The target was a phage tail assembly protein from Phaeobacter.

Target sequence: MDLPITVPLKRSVIHDGKTYDALTLDEPCLDDQIAYQELLETVTLVPSPESDGGEPLTSARDAMLVTRFWISRLAGVPEAVAGKLKSEDQAEVTRVLDRLWGAVDPDPAGNDEAA

Starting minibinder sequence: SRLFNFIKNEFGMSPKDARAGLRAVRHMARQVLGLPQTPDEEMTEEELEELNELIEERYKELAPYIYAELFVHQQLFRERRRQRRQQ

The two are predicted to dock like this:
Amino acid sequence: MDLPITVPLKRSVIHDGKTYDALTLDEPCLDDQIAYQELLETVTLVPSPESDGGEPLTSARDAMLVTRFWISRLAGVPEAVAGKLKSEDQAEVTRVLDRLWGAVDPDPAGNDEAA
Amino acid sequence: SRLFNFIKNEFGMSPKDARAGLRAVRHMARQVLGLPQTPDEEMTEEELEELNELIEERYKELAPYIYAELFVHQQLFRERRRQRRQQ
Repeated sequence: MDLPITVPLKRSVIHDGKTYDALTLDEPCLDDQIAYQELLETVTLVPSPESDGGEPLTSARDAMLVTRFWISRLAGVPEAVAGKLKSEDQAEVTRVLDRLWGAVDPDPAGNDEAA
Repeated sequence: SRLFNFIKNEFGMSPKDARAGLRAVRHMARQVLGLPQTPDEEMTEEELEELNELIEERYKELAPYIYAELFVHQQLFRERRRQRRQQ
């Protein structure tokens, strides 16, 4: 996968007098990783204990907050811009974000289990 | 299941991860749509498939939530496997 990746927006975002027609996503830097550790102090990615009858699950709210965070960091835009993406653009940018993440931090052991 | 195959293929997940991802998507959908918070384990297979179909019907509304939920769980799956390798 060639980086950076530019994702055109179907609905431009206007923030602080600036118009965003696309987001250009690149790999995270060290400061992004440090900021992520700080974010984890305020959101819960380890869902309720297994004694609550199931596998760990992330709330919709916390998943959206983490997604907004990474869109902002990898695109180099304020969170206010990431938070203004309309549904179709947000879904597409998030899809690309996930593919980028798999490319920069691949999981070589993840496919050894059968269906 | 069309939803299972969509999740697996769209996010490049193993079948195990896609099953966990589908469970997470249903959990999110119950929250977003204001449905009873009944765990998957308390639902019949027919009831789960009806929920899957509702998610598919409401896809335009749910897509941003689906991608956000799966992105986060994919990071959790990758991190767990990485920690096992470094133990």

All structures and binding effects here were computed rather than measured, and experiments might tell a different story.

## Mutant 1: p.Gln31Met

Binder Gln31, in helix 2, lay against target Ser59 and hydrogen-bonded to the backbone of target Ala60. With methionine there, computed binding went down. Met31 only grazed Ser59, and since its side chain cannot donate a hydrogen bond, the lost backbone link was the likely cost.

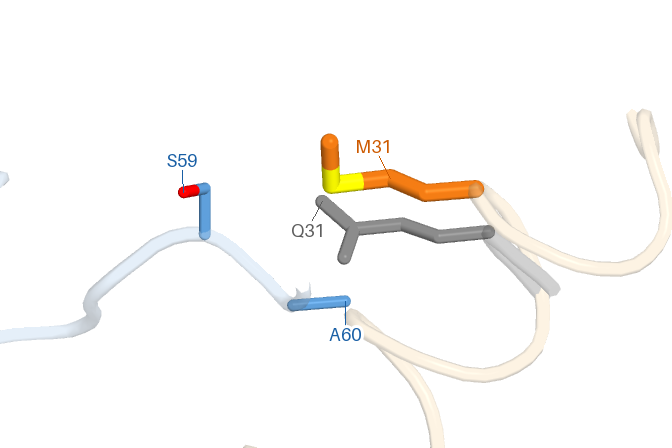
The p.Gln31Met site beside target Ser59 and Ala60, with the old side chain gray, the new one orange and target residues blue. These views use one predicted model apiece and draw its polar contacts as dashes; the description keeps to bonds found in a majority of the models.

## Mutant 2: p.Ala68Val

Binder Ala68, in helix 3, nestled against target Ala63, Met64 and Thr67. The valine mutant was predicted to bind far worse. It could not be placed reliably on the target, perhaps because this spot had no room for a branched side chain.

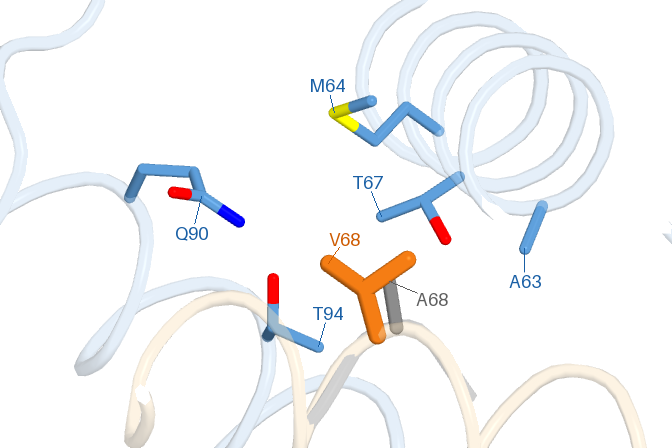
The p.Ala68Val site with target Ala63, Met64 and Thr67.

## Mutant 3: p.His27Arg + p.Tyr67Met

Binder His27, in helix 2, touched target Leu57, while binder Tyr67, in helix 3, covered target Ala91, Thr94 and Arg95. The predicted effect was strongly negative. No dependable arrangement emerged; losing the broad tyrosine ring may have mattered, but either replacement could have been responsible.

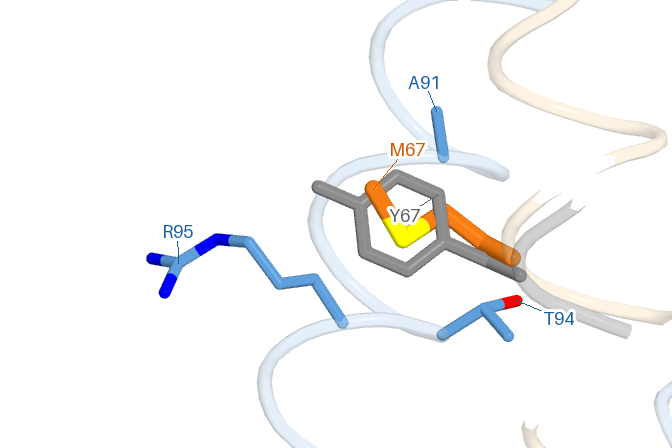
The p.Tyr67Met site with target Ala91, Thr94 and Arg95.

## Mutant 4: p.Arg78Val + p.Arg82Ile

Late in helix 3, binder Arg78 and Arg82 formed salt bridges with target Asp98 and Asp105, respectively. Making both hydrophobic sent computed binding sharply down. The binder's placement became uncertain, suggesting that this acidic stretch needed positively charged partners.

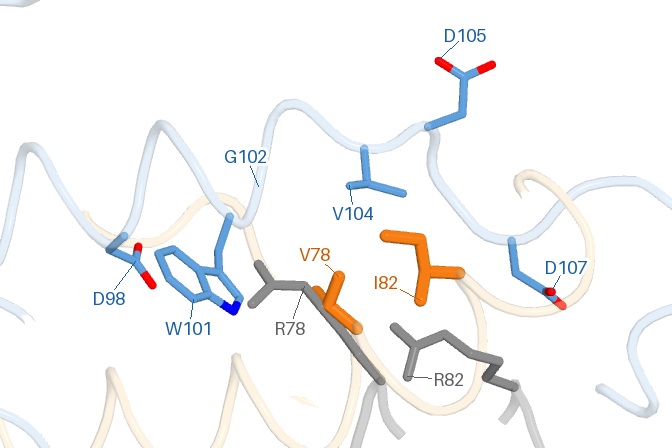
The p.Arg78Val + p.Arg82Ile sites with target Asp98, Trp101 and Asp105.

## Mutant 5: p.Phe11Ser + p.His27Gln

Binder Phe11, in helix 1, rested on target Asp98, and binder His27 on target Leu57. This mutant was expected to be a weaker binder. Gln27 still reached Leu57, but Ser11 hardly met Asp98, making the missing phenyl ring a plausible, though unproven, cause.

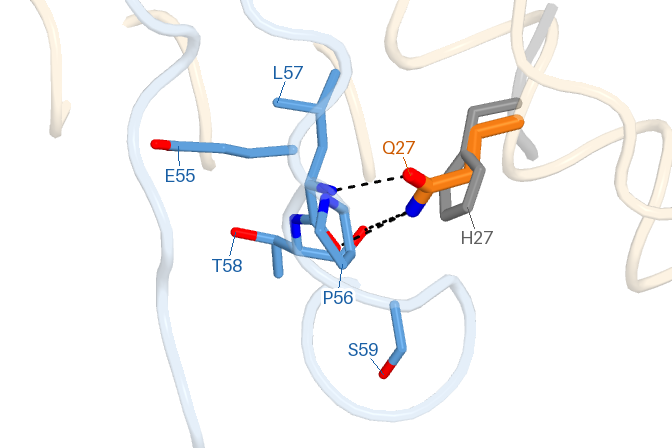
The p.His27Gln site with target Pro56, Leu57 and Thr58.

## Mutant 6: p.Ala63Lys + p.Glu69Gln

In helix 3, binder Ala63 just brushed target Ala91, and binder Glu69 skimmed target Thr58, Ser59, Ala60 and Ala63. The mutant was predicted to bind far better and replaced the starting design as the reference. Lys63 now leaned on Ala91, and Gln69 hydrogen-bonded to the Thr58 backbone. Lysine reaches farther than alanine, and glutamine offers a hydrogen-bond donor that glutamate lacks, so either or both may have helped.

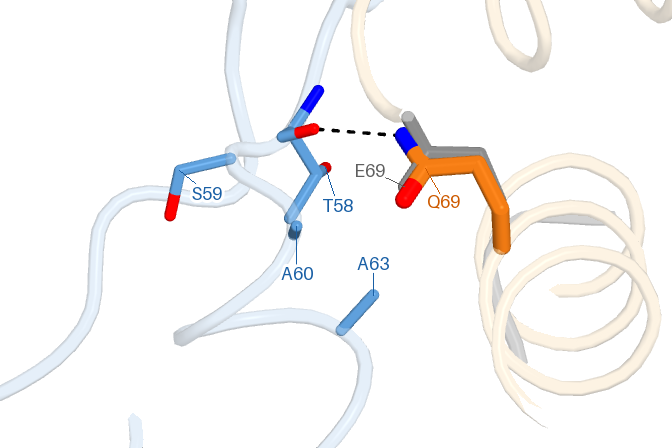
The p.Glu69Gln site with target Thr58, Ser59, Ala60 and Ala63.

## Mutant 7: p.Pro15Ser + p.Met28Gln

In helix 2, binder Pro15 had no lasting target contact, whereas Met28 sat against target Ala60. The pair was predicted to be harmful. Ser15 stayed clear and Gln28 still met Ala60, so the contacts explained little; a polar amide may suit that methyl group less well.

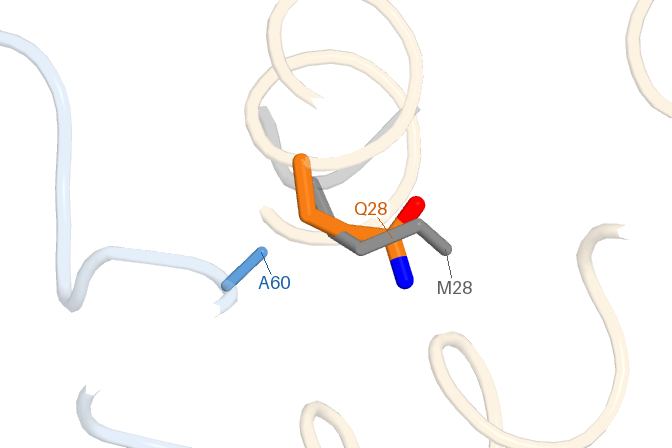
The p.Met28Gln site beside target Ala60.

## Mutant 8: p.Arg78Tyr + p.Arg81Phe

Binder Arg78 held target Asp98 through a salt bridge and a backbone hydrogen bond, and lay along target Trp101 and Gly102. Binder Arg81 touched target Asp107. Computed binding went down steeply. The binder shifted, Tyr78 kept only Trp101, and Phe81 found no stable partner. Neutral rings apparently could not stand in for positive charges here.

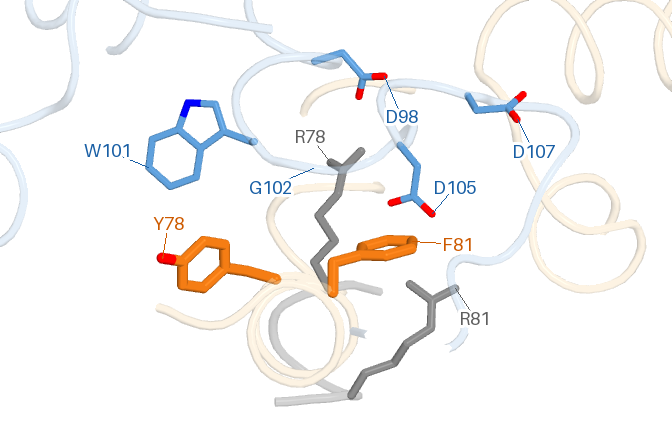
The p.Arg78Tyr + p.Arg81Phe sites with target Asp98, Trp101 and Asp107.

## Mutant 9: p.Phe77Ala

Binder Phe77, in helix 3, made no consistent contact with the target. Trimming it was predicted to be helpful, and this mutant became the reference. Ala77 settled against target Glu55, which also gained contact with binder His73 and a salt bridge to binder Arg80. Although some contacts elsewhere were lost, removing the ring probably let this target loop approach more closely.

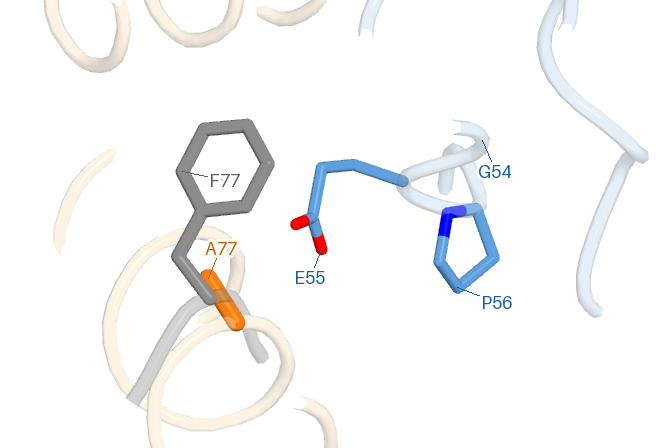
The p.Phe77Ala site with target Gly54, Glu55 and Pro56.

## Mutant 10: p.Glu10Gln + p.Val72Ala

Binder Glu10, in helix 1, grazed target Arg95, and binder Val72, in helix 3, fitted against target Ala63 and Val66. The predicted effect was negative. Both new residues kept those neighbors, but polar contacts rearranged, and binder Arg82 lost its bridge to target Asp105. Alanine may have filled the hydrophobic patch less completely, though the lost charge at position 10 could also have counted.

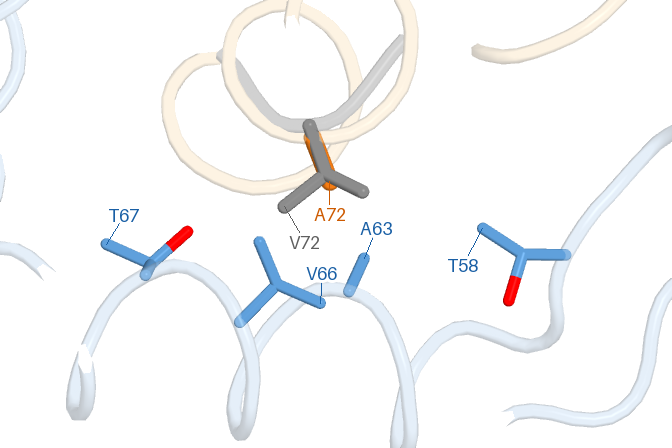
The p.Val72Ala site with target Ala63 and Val66.

## Mutant 11: p.Glu10Leu + p.Gln75Leu

Binder Glu10 lay at the fringe of target Arg95, while binder Gln75, in helix 3, touched and hydrogen-bonded to target Tyr36 and Trp70. Computed binding was essentially unchanged, and the reference stood. Leu10 remained peripheral, and Leu75 lay against target Tyr36 and Trp101. Hydrophobic contact may have made up for the lost hydrogen bonds.

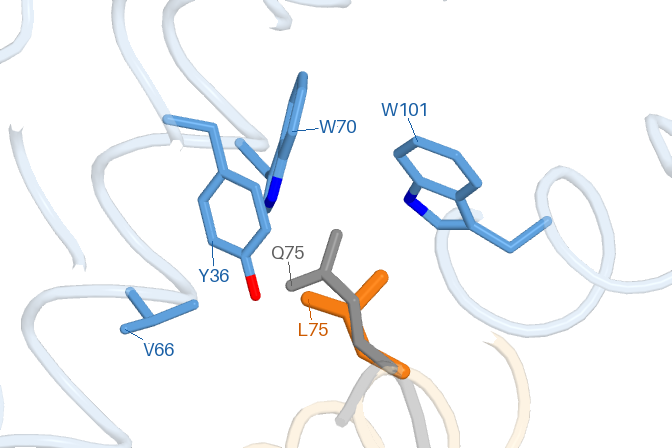
The p.Gln75Leu site with target Tyr36, Trp70 and Trp101.

## Mutant 12: p.Lys8Pro + p.Phe11Leu

In helix 1, binder Lys8 had no regular target partner, and Phe11 rested on target Asp98. The mutant was predicted to bind worse. Leu11 reached target Arg95 and Asp98, while Pro8 stayed off the interface. Proline may have disturbed the helix, or leucine may have been a poor substitute for the ring.

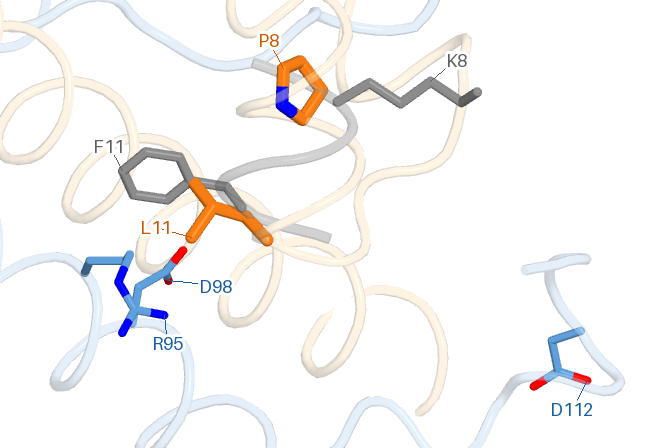
The p.Lys8Pro + p.Phe11Leu sites with target Arg95 and Asp98.

## Mutant 13: p.Glu79Tyr + p.Arg82Tyr

Binder Glu79, in helix 3, lacked a persistent target contact, while Arg82 paired with target Asp105. A weaker binder was expected from this combination. Neither tyrosine engaged the target steadily, leaving the broken salt bridge as the simplest explanation.

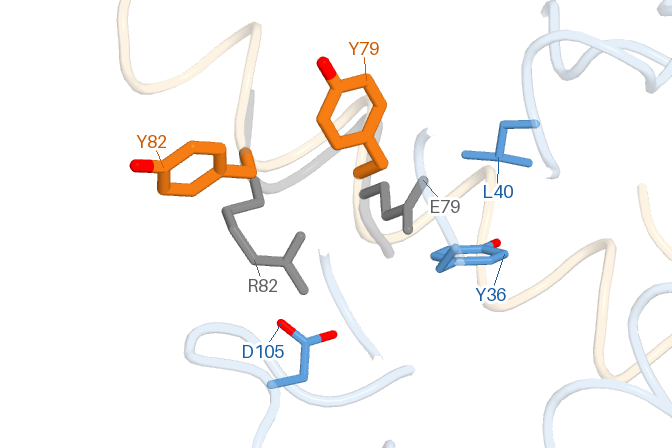
The p.Glu79Tyr + p.Arg82Tyr sites with target Tyr36, Leu40 and Asp105.

## Mutant 14: p.Lys8Arg + p.Tyr65Leu

Binder Lys8 lay outside the interface, and Tyr65, in helix 3, pressed on target Met64. Together the replacements were predicted to be harmful. Arg8 found no partner and Leu65 still touched Met64, so the contacts gave no clear reason. Methionine often favors aromatic neighbors, which might account for it.

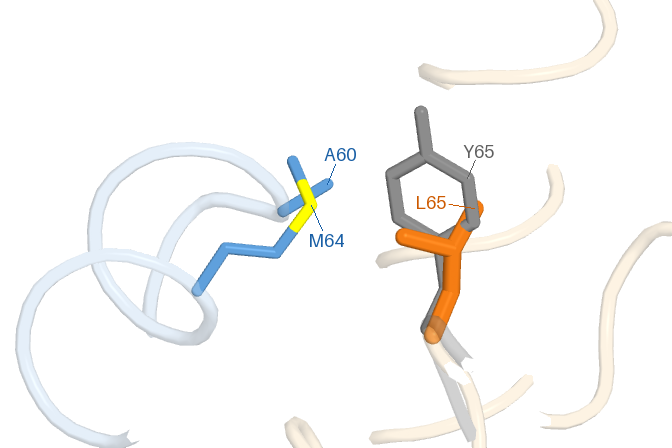
The p.Tyr65Leu site with target Ala60 and Met64.

## Mutant 15: p.Gly12Asp + p.Gln75Leu

Binder Gly12, in the loop after helix 1, had no sustained target contact, and Gln75 hydrogen-bonded to target Tyr36 and Trp70. Computed binding went up, and both replacements entered the reference. Leu75 again met target Tyr36 and Trp101, while Asp12 remained unengaged. The contrast with mutant 11 could mean that Asp12 helped indirectly, or that Leu10 had masked a benefit of Leu75; the contacts did not settle it.

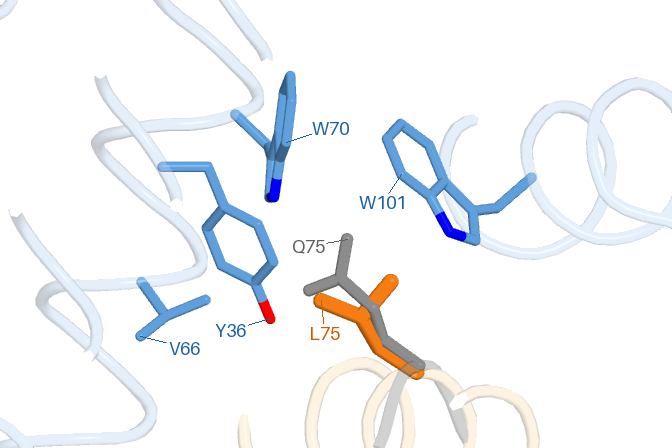
The p.Gln75Leu site among target Tyr36, Val66, Trp70 and Trp101.

## Mutant 16: p.His27Arg + p.Gln69Phe

Binder His27 touched target Leu57, and binder Gln69 hydrogen-bonded to target Thr58. This mutant was expected to be a much weaker binder. Arg27 moved to target Pro56, Phe69 lay on target Ser59, Ala60 and Ala63, and binder Arg23 lost its salt bridge to target Asp52. Losing the Thr58 bonds probably hurt, but Arg27, also present in mutant 3, could have shared the blame.

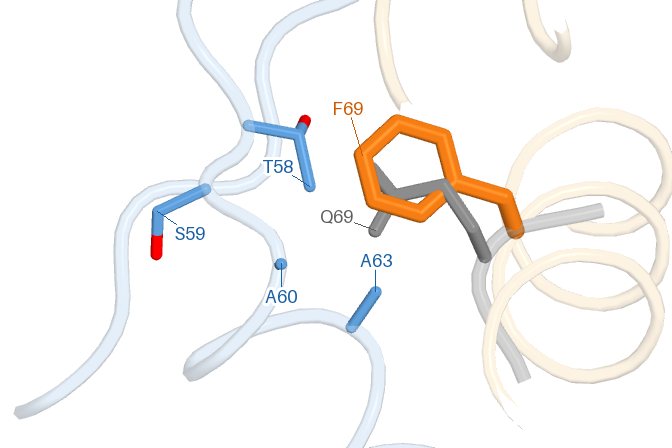
The p.Gln69Phe site with target Thr58, Ser59, Ala60 and Ala63.

## The final design and what the predictions favored

The best design was mutant 15, carrying p.Gly12Asp + p.Ala63Lys + p.Glu69Gln + p.Gln75Leu + p.Phe77Ala. It had a confidently modelled interface and was predicted to bind far better than the start.

Final sequence: SRLFNFIKNEFDMSPKDARAGLRAVRHMARQVLGLPQTPDEEMTEEELEELNELIEERYKELKPYIYAQLFVHQLLARERRRQRRQQ

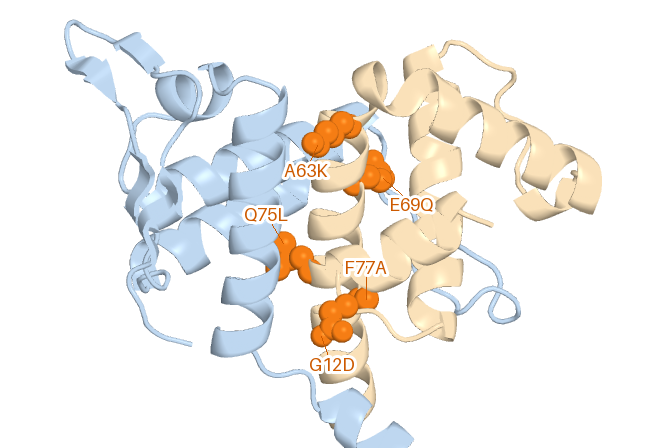
The final complex, with the target pale blue, the binder pale orange and side chains differing from the start as orange spheres.

Binder helix 3 carried most of the interface, with Phe71 lodged among target Thr67, Trp70, Thr94, Leu97 and Asp98. Around it, the predictions favored small side chains at binder positions 68 and 77 and, judging from paired replacements, valine at 72 and aromatic rings at 11, 65 and 67. Leucine at 75 was compatible with the target's aromatic patch, while lysine at 63 and aspartate at 12 each belonged to a favorable pair.

The predictions also favored binder glutamines at 31 and 69, bonding to the target backbone at Ala60 and Thr58, and arginines at 78, 81 and 82, facing target Asp98, Asp107 and Asp105. They argued against hydrophobic or aromatic substitutes for these polar anchors, against extra bulk at 68 or 77 and, less certainly, against arginine at 27 or proline at 8.